Biochemist: A glutamate on one of the target's helices is surrounded by residues from both CDR2 and CDR3 of our nanobody. The target is a post-transcriptional regulator from Atopococcus tabaci, or possibly one domain of it.

Target: MTVPLDRDYPMYQDWLKLKASEFTRLGYAKINEKDLWEYLFTYRWKKGRPKRYHQAVKEIMRITVNDYFNFETIKAQVYDVKPMNELDLEGLI

Starting nanobody: QVQLVESGGGLVQAGDSLRLACAASGITLDDYSVGWFRQAPGKEREYIARITRVMGTTYYADSVKGRYTISRDNAKNTAYLQMNSLKPEDTANYYCAASEYSVWGSSPSAYNYWGQGTQVTVSS

This is the structural model for those sequences.
């Protein structure tokens, strides 16, 4: 139970795993589906998620390895974000 | 059973160096981000440094930047905090912690496992 407890994560988890498999085939096996979710939740979707499911899936499938590296090396230092395993006000874990 | 055990603390003079170690068992530390925190009596726990799981990117709190270096040795399943140019205000109990999150981790809430702490005392 160490993945952020966001209500939408289970809905995208299989797509995130598929994208992570693509990264593995490209030689980047250390980037897993939880890392991709961390990128989306804390940075790319910080100002809002796509409203439609298929739009969100399209954004997931477009993530590049360079997007993740830039997130880790540059953006995350500037935008230190609280972990999402803290409770959602409307959702209880 | 997961255990993180800090060592290397002690009493030193201002300007000295110390190296803290955080030995892990029950997990493979390479699969985790590692953070160091400290807590002085009567104060809140303070984030000091972390090293990320994916790229080994290091982050430091402004209070220690340039003086401390975090690293890890995966063969020894151990993380380290090299502390140089120590000051009396660095006096605290130092904790290592491990997290499944790669990047976010200046908050204690980000960490799944914690060590018991090792005391560092810096006299003038």
């Amino acid at each position: 139970m160490t993945v952020p407890l966001d209500r939408d994560y289970p809905m995208y988890q299989d797509w995130l795993k598929l994208k992570a498999s693509e990264f593995t085939r490209l030689g980047y096996a250390k980037i897993n589906e939880k890392d991709l979710w961390e990128y989306l939740f804390t940075y790319r979707w910080k100002k809002g998620r796509p409203k439609r499911y298929h739009q969100a899936v399209k954004e997931i499938m477009r993530i590049t390895v360079n997007d993740y590296f830039n997130f880790e090396t540059i953006k995350a230092q500037v935008y230190d974000v609280k972990p999402m395993n803290e409770l959602d006000l409307e959702g209880l874990i | 059973q997961v255990q993180l055990v800090e060592s290397g603390g002690g009493l030193v003079q201002a300007g000295d160096s110390l190296r803290l170690a955080c030995a892990a068992s029950g997990i493979t530390l390479d699969d985790y981000s590692v953070g160091w925190f400290r807590q002085a009596p009567g104060k809140e726990r303070e984030y000091i440094a972390r090293i990320t799981r994916v790229m080994g990117t290091t982050y430091y709190a402004d209070s220690v930047k340039g003086r401390y270096t975090i690293s890890r040795d995966n063969a020894k399943n151990t993380a380290y905090l090299q502390m140089n140019s120590l000051k009396p205000e660095d006096t605290a109990n130092y904790y290592c912690a491990a997290s499944e999150y790669s990047v976010w981790g200046s908050s204690p809430s980000a960490y799944n496992y914690w060590g018991q702490g090792t005391q560092v005392t810096v006299s003038s």

Structural biologist: That is E72, numbering each chain sequentially, with no antibody scheme. The binder's T52, M55, T57, Y59 and S102 hydrogen bond to it. The site also offers charged K30, D35, E38 and D80, and aromatic Y68, F69 and F71. However believable, all structures and binding effects here are computed, not measured.

Biochemist: Imagine a version that differs from the start only by T52R/Y59N. How would its affinity compare?

Structural biologist: It is predicted to be lower, so the start remains the working design. The binder's T52 hydrogen bonds to target E72, while Y59 bonds to that residue's backbone and rests against Q77. The variant has no reliable pose, so I can only suspect that arginine is too long here despite its favorable charge.

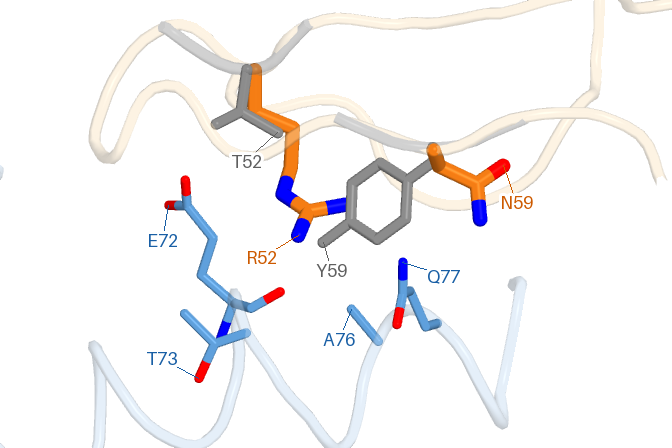
T52R/Y59N laid onto the earlier pose, with old side chains gray, new ones orange, and target E72, T73, A76 and Q77 blue. Only one of the repeated predictions is pictured each time, with dashes for its possible hydrogen bonds; only those that persist from model to model count as bonds in the text.

Biochemist: Is T52N/R53K a poorer binder than the working design, as my colleague thinks?

Structural biologist: Yes, the prediction agrees. Besides altering T52, it removes the binder's R53, which forms a salt bridge with target D35 and hydrogen bonds to the K30 backbone. The variant cannot be placed with confidence, but keeping a positive charge evidently isn't enough for this pair.

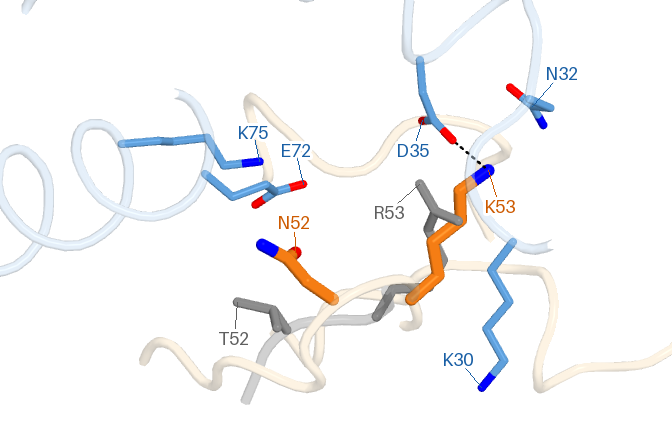
T52N/R53K with target K30, D35 and E72.

Biochemist: Can I order Y101W/S106P without worrying about losing binding?

Structural biologist: Yes, predicted binding holds steady, though the working design stays as it is. Binder position 101 trades target V3 for K34, W37 and E38. Proline lies against target D80 where serine makes a hydrogen bond, and binder S102 loses its bond to E72. The gains and losses may cancel.

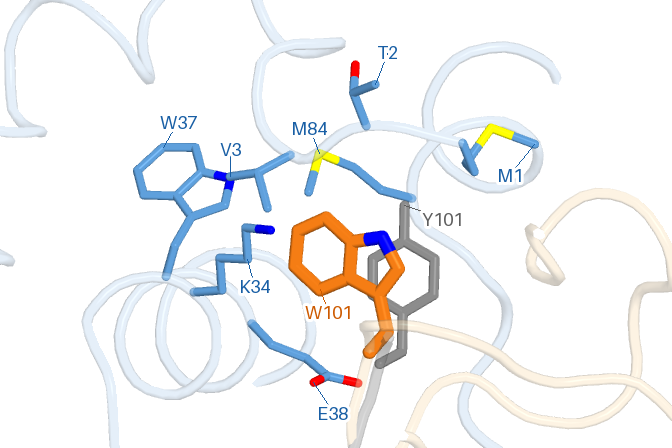
Y101W with target V3, K34, W37 and E38.

Biochemist: Suppose the only changes are R53N/V103T. What happens to affinity?

Structural biologist: It is predicted to fall sharply, and no dependable pose emerges. Asparagine cannot reproduce the salt bridge to target D35, and threonine puts a hydroxyl where valine nestles against target F71, E72 and A76. Either could be costly, and this round doesn't separate them.

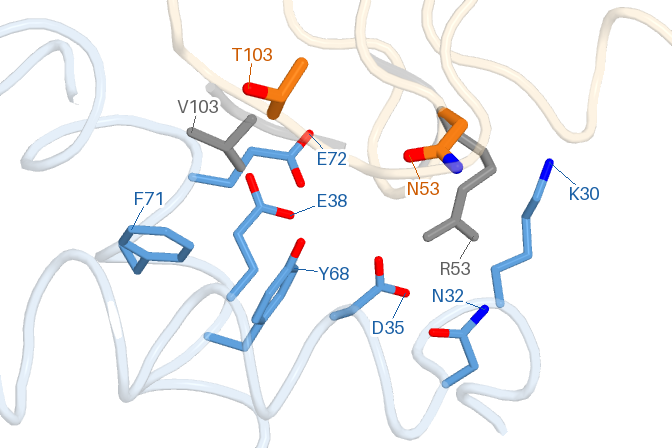
R53N/V103T laid onto the earlier pose, with target K30, D35, F71 and E72.

Biochemist: My colleague expects Y101R/S106G to weaken binding. Do you?

Structural biologist: No, it is predicted to bind more strongly, and it becomes the working design. Where tyrosine leans on target V3, arginine forms a salt bridge with E38 and hydrogen bonds to the T2 backbone. Glycine bonds to target D80 through its backbone in place of serine's bond, and binder V103 gains contact with target K75. Together these seem to outweigh losing the bonds from binder T57 and Y59 to E72, and the bridge from binder E100 to target K34.

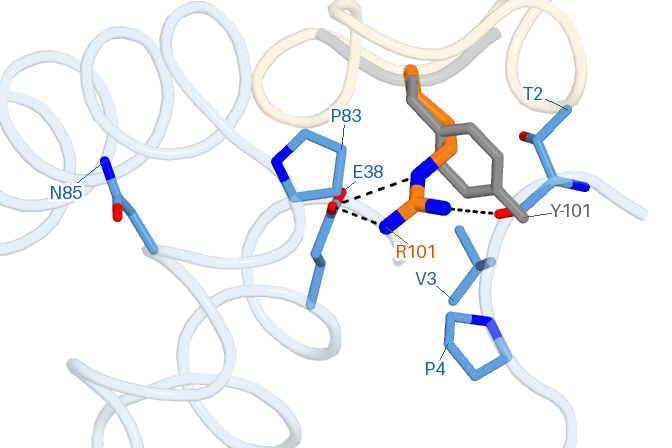
Y101R with target T2, V3 and E38.

Biochemist: Is V103F safe to order?

Structural biologist: No, binding is expected to drop. The binder's valine now sits among target F71, E72, K75 and Y79. Phenylalanine keeps F71 but otherwise meets E38 and T42, which suggests that the ring doesn't fit valine's niche. Binder Y59 regains its bond to the E72 backbone, apparently without compensating.

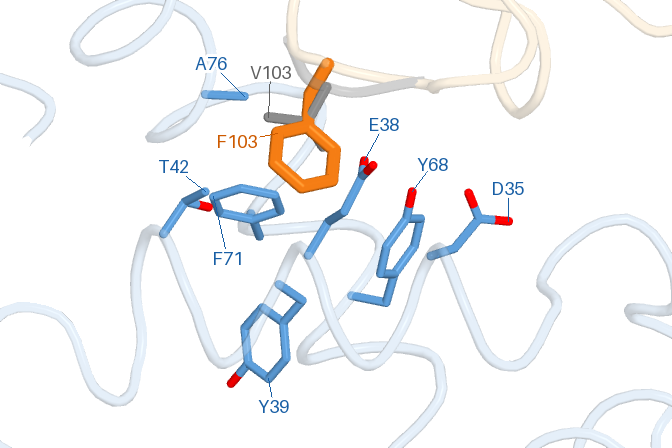
V103F with target E38, T42 and F71.

Biochemist: Picture the working design with just S107P. How does it compare?

Structural biologist: Its predicted affinity is higher, and the mutation is carried forward. Serine has no stable contact, while proline only grazes target D80, V81 and P83, and binder T57 picks up target Q77. Such light contacts explain little. Proline restricts the backbone, so it may steady CDR3 in a useful shape.

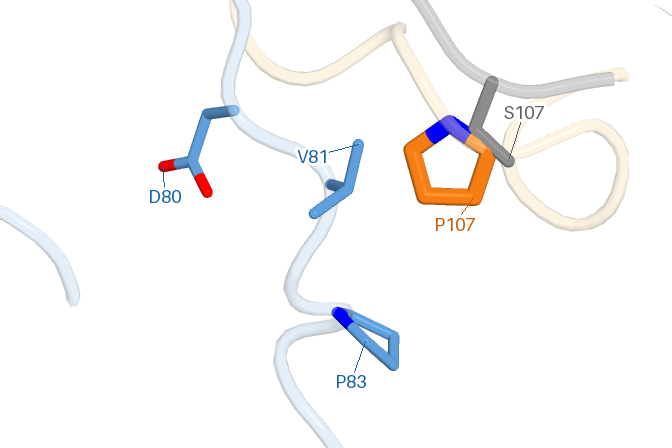
S107P with target D80, V81 and P83.

Biochemist: Does R50K bind more poorly, as my colleague suspects?

Structural biologist: No, computed binding is comparable, and R50 stays. Neither side chain holds a steady contact with the target at this stage, and the charge is preserved, so there seems little to gain or lose.

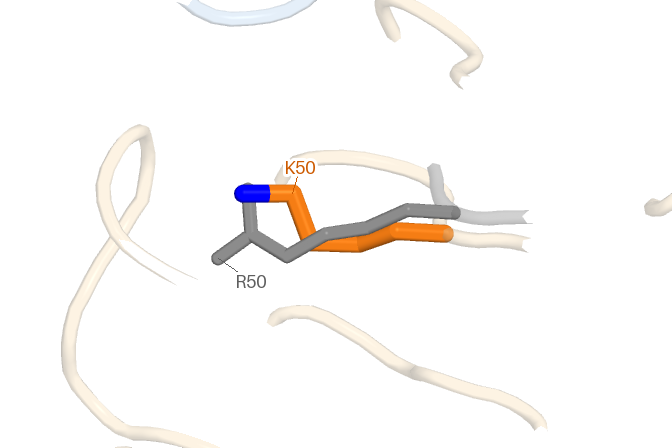
R50K, with no target residue near enough to draw.

Biochemist: Could I order G56S/Y59F and keep the binding?

Structural biologist: No, the prediction is a drop. Serine loses glycine's faint touch on target E72, and the ring at 59 moves from target Q77, V78 and Y79 to A76, Q77 and D80. The pose shifts: binder Y47 and R50 gain hydrogen bonds, while T52 and T57 lose packing against target E72 and A76. Neither mutation can be blamed alone.

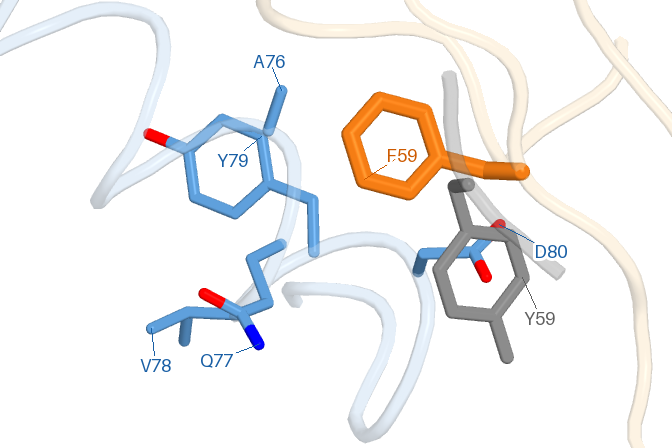
Y59F with target A76 through D80.

Biochemist: If T57S is the sole difference, where does affinity land?

Structural biologist: It is modelled as roughly unchanged, and the mutation isn't kept. Threonine rests on target A76 and Q77, whereas serine merely brushes E72 and A76. That packing appears to contribute little.

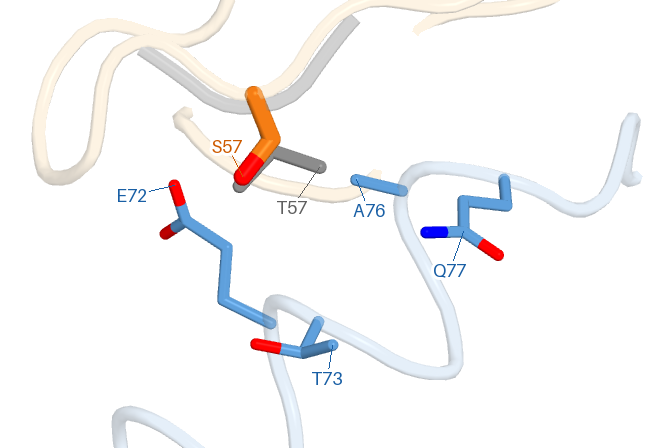
T57S with target E72, A76 and Q77.

Biochemist: My colleague thinks R53N/Y59L is weaker than the working design. What is your opinion?

Structural biologist: It is far weaker in the prediction, with no trustworthy pose. The binder gives up the arginine that holds target D35 and K30, and the ring lying along Q77, V78 and Y79. R53N also features in an earlier steep loss, so I suspect the missing salt bridge.

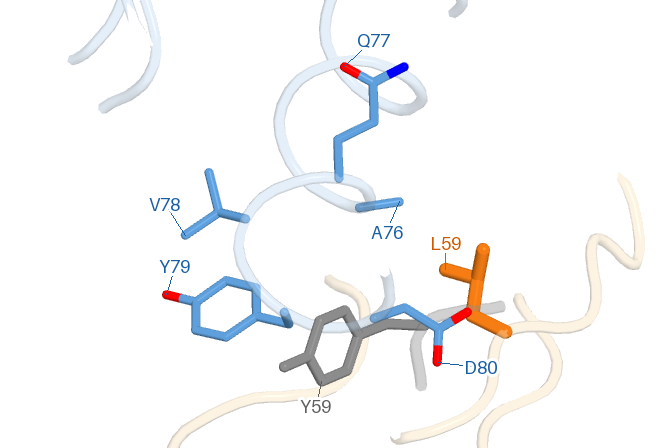
Y59L with target A76 through D80.

Biochemist: Can I go ahead with Y59F/S102H without sacrificing binding?

Structural biologist: No, expect a large drop. Position 59 loses its hydroxyl, and binder S102, which hydrogen bonds to target E72, becomes a much bulkier residue. Histidine may crowd that spot, but with paired mutations and no clear pose, that is conjecture.

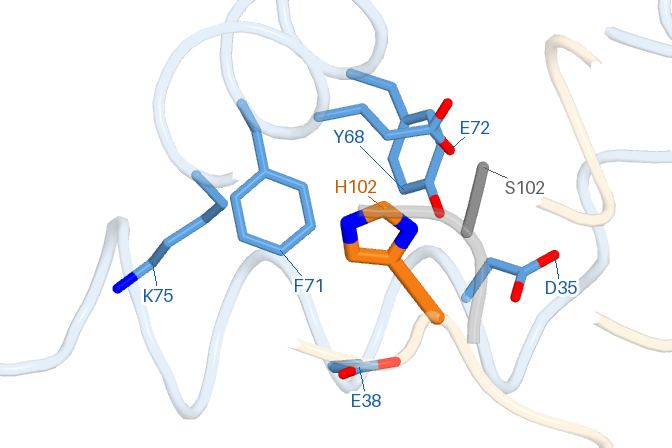
S102H with target E38, Y68, F71 and E72.

Biochemist: Now imagine Y59W/V103Y. How would that compare?

Structural biologist: Its computed affinity is much lower. Tryptophan keeps target Y79, leaves Q77 and V78, and hydrogen bonds to D80. Tyrosine abandons valine's contacts with target F71, E72 and K75 to bond with E38. The pose shifts and binder R101 loses its bridge to E38, so the new hydrogen bonds may displace more valuable interactions.

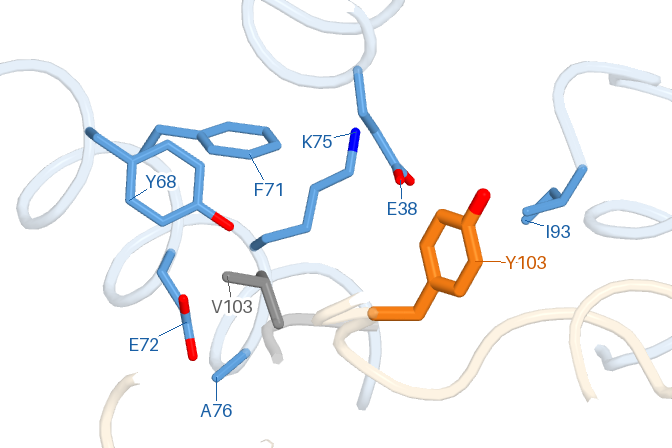
V103Y with target E38, F71, E72 and K75.

Biochemist: Is my colleague justified in thinking that G56K/Y59L binds less well?

Structural biologist: No, predicted binding is stronger, and this becomes the working design. Leucine settles on target A76, Q77 and D80 instead of tyrosine's Q77, V78 and Y79. Lysine replaces a glycine that skims target E72 and ends up near target K30, a like charge that hardly explains a gain. However, binder D31 gains a salt bridge to K30, and R50 bonds to the target's A76 backbone, while T52 and T57 lose packing. The benefit may lie in that rearrangement, and the credit belongs to the pair.

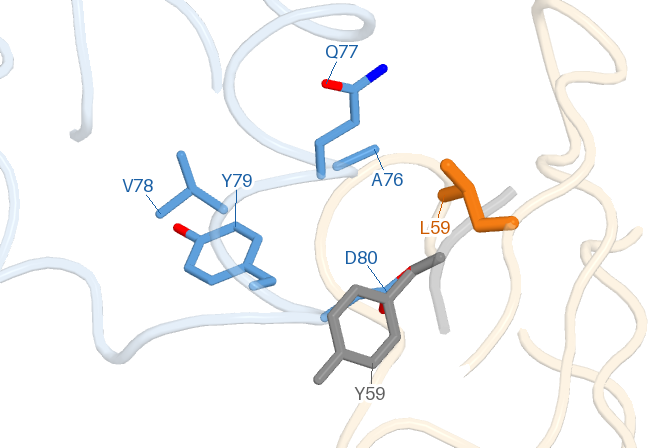
Y59L with target A76, Q77, V78, Y79 and D80.

Biochemist: May I order R101F with no worry about binding?

Structural biologist: No, predicted binding falls steeply. Phenylalanine still touches target E38 but cannot form arginine's salt bridge, and binder V54 loses contact with target K30. This single mutation suggests that charge pairing matters more here than simply covering the surface.

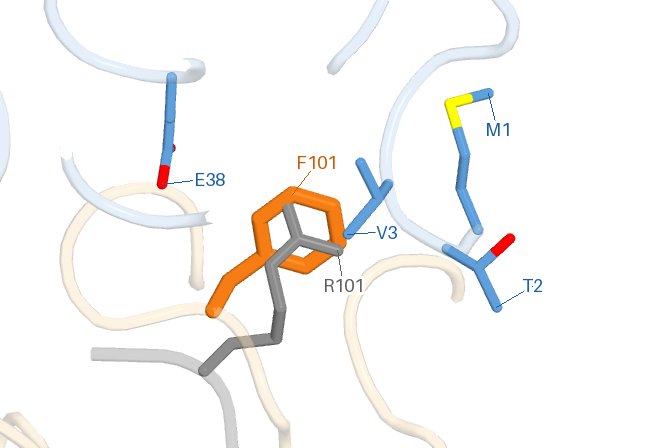
R101F with target T2, V3 and E38.

Biochemist: Take a version differing only by W104L/G106R. What of its affinity?

Structural biologist: It is predicted to be comparable, so the working design stands. Leucine lies against target Y79 as tryptophan does, so the large ring seems dispensable. Glycine only skims target Y79 and D80, and arginine finds no steady partner.

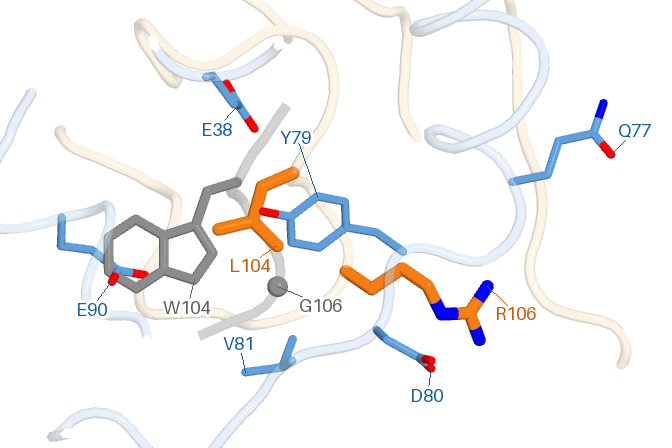
W104L/G106R with target Q77, Y79, D80 and V81.

Biochemist: My colleague believes D31Y/V103W reduces binding. Is that so?

Structural biologist: Yes, by a wide margin in the prediction, and the pose is uncertain. Tyrosine removes the charge that pairs with target K30, and tryptophan probably overfills valine's place among target F71, E72, K75 and Y79. Their shares of the loss are unknown.

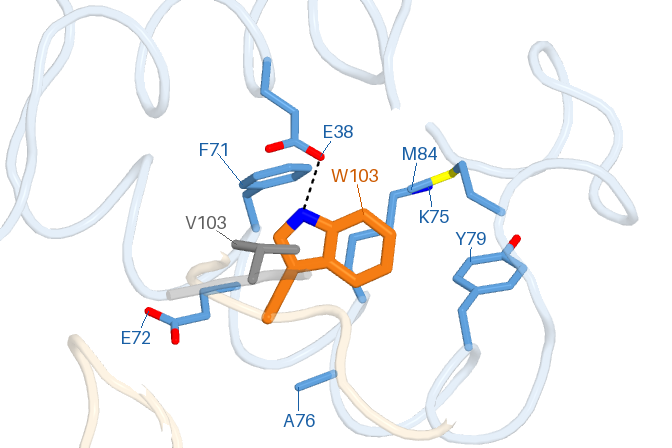
V103W with target F71, E72, K75 and Y79.

Biochemist: And can I order R53Y without losing binding?

Structural biologist: No, a large loss is predicted, with no convincing pose. Here the binder's R53 is replaced alone. Tyrosine has no charge to offer target D35 and may also miss the K30 backbone, which fits the losses in every other round that replaces this arginine.

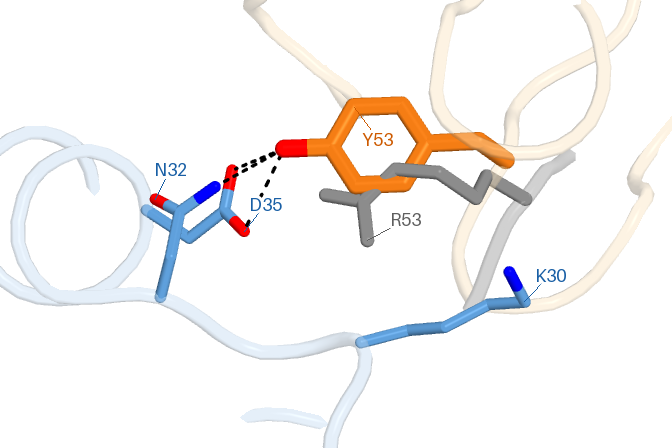
R53Y with target K30, N32 and D35.

Biochemist: Which design comes out best overall?

Structural biologist: The one carrying G56K/Y59L/Y101R/S106G/S107P. It is predicted to bind far better than the start, and its interface is modelled with confidence.

Final nanobody: QVQLVESGGGLVQAGDSLRLACAASGITLDDYSVGWFRQAPGKEREYIARITRVMKTTLYADSVKGRYTISRDNAKNTAYLQMNSLKPEDTANYYCAASERSVWGGPPSAYNYWGQGTQVTVSS

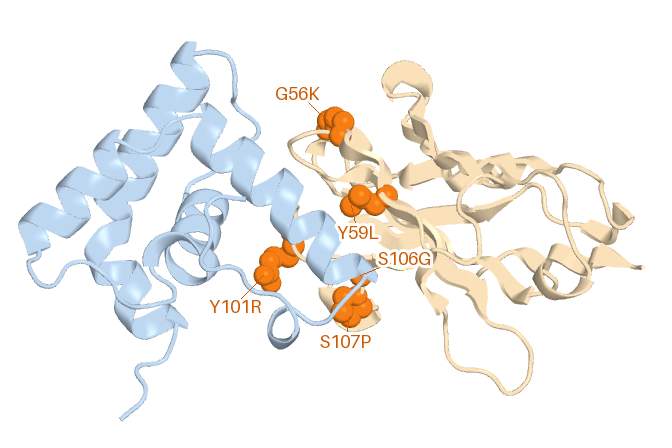
The final complex, with the target pale blue, the binder pale orange, and side chains that differ from the start as orange spheres.

Biochemist: So what does this target want from a binder?

Structural biologist: The predictions favor arginines at binder positions 53 and 101, paired with target D35 and E38, and a compact hydrophobic valine at 103 against target F71. Single mutations support each of these, as well as proline at 107. Small hydroxyl side chains at 52 and 102 appear to suit target E72, and leucine at 59 suits the A76 to D80 stretch when accompanied by K56, though that evidence comes from paired mutations.

Around this core, binder D30 and D31 pair with target K30, V54 and M55 cover target Y68 and F69, and Y47 and R50 hold target D80, but none of these contacts is tested alone. Binder positions 57, 104 and 106 look more tolerant. The predictions argue against replacing either key arginine in this design, putting an aromatic ring at 103 and, less certainly, enlarging 52 or 102 beside the target's E72.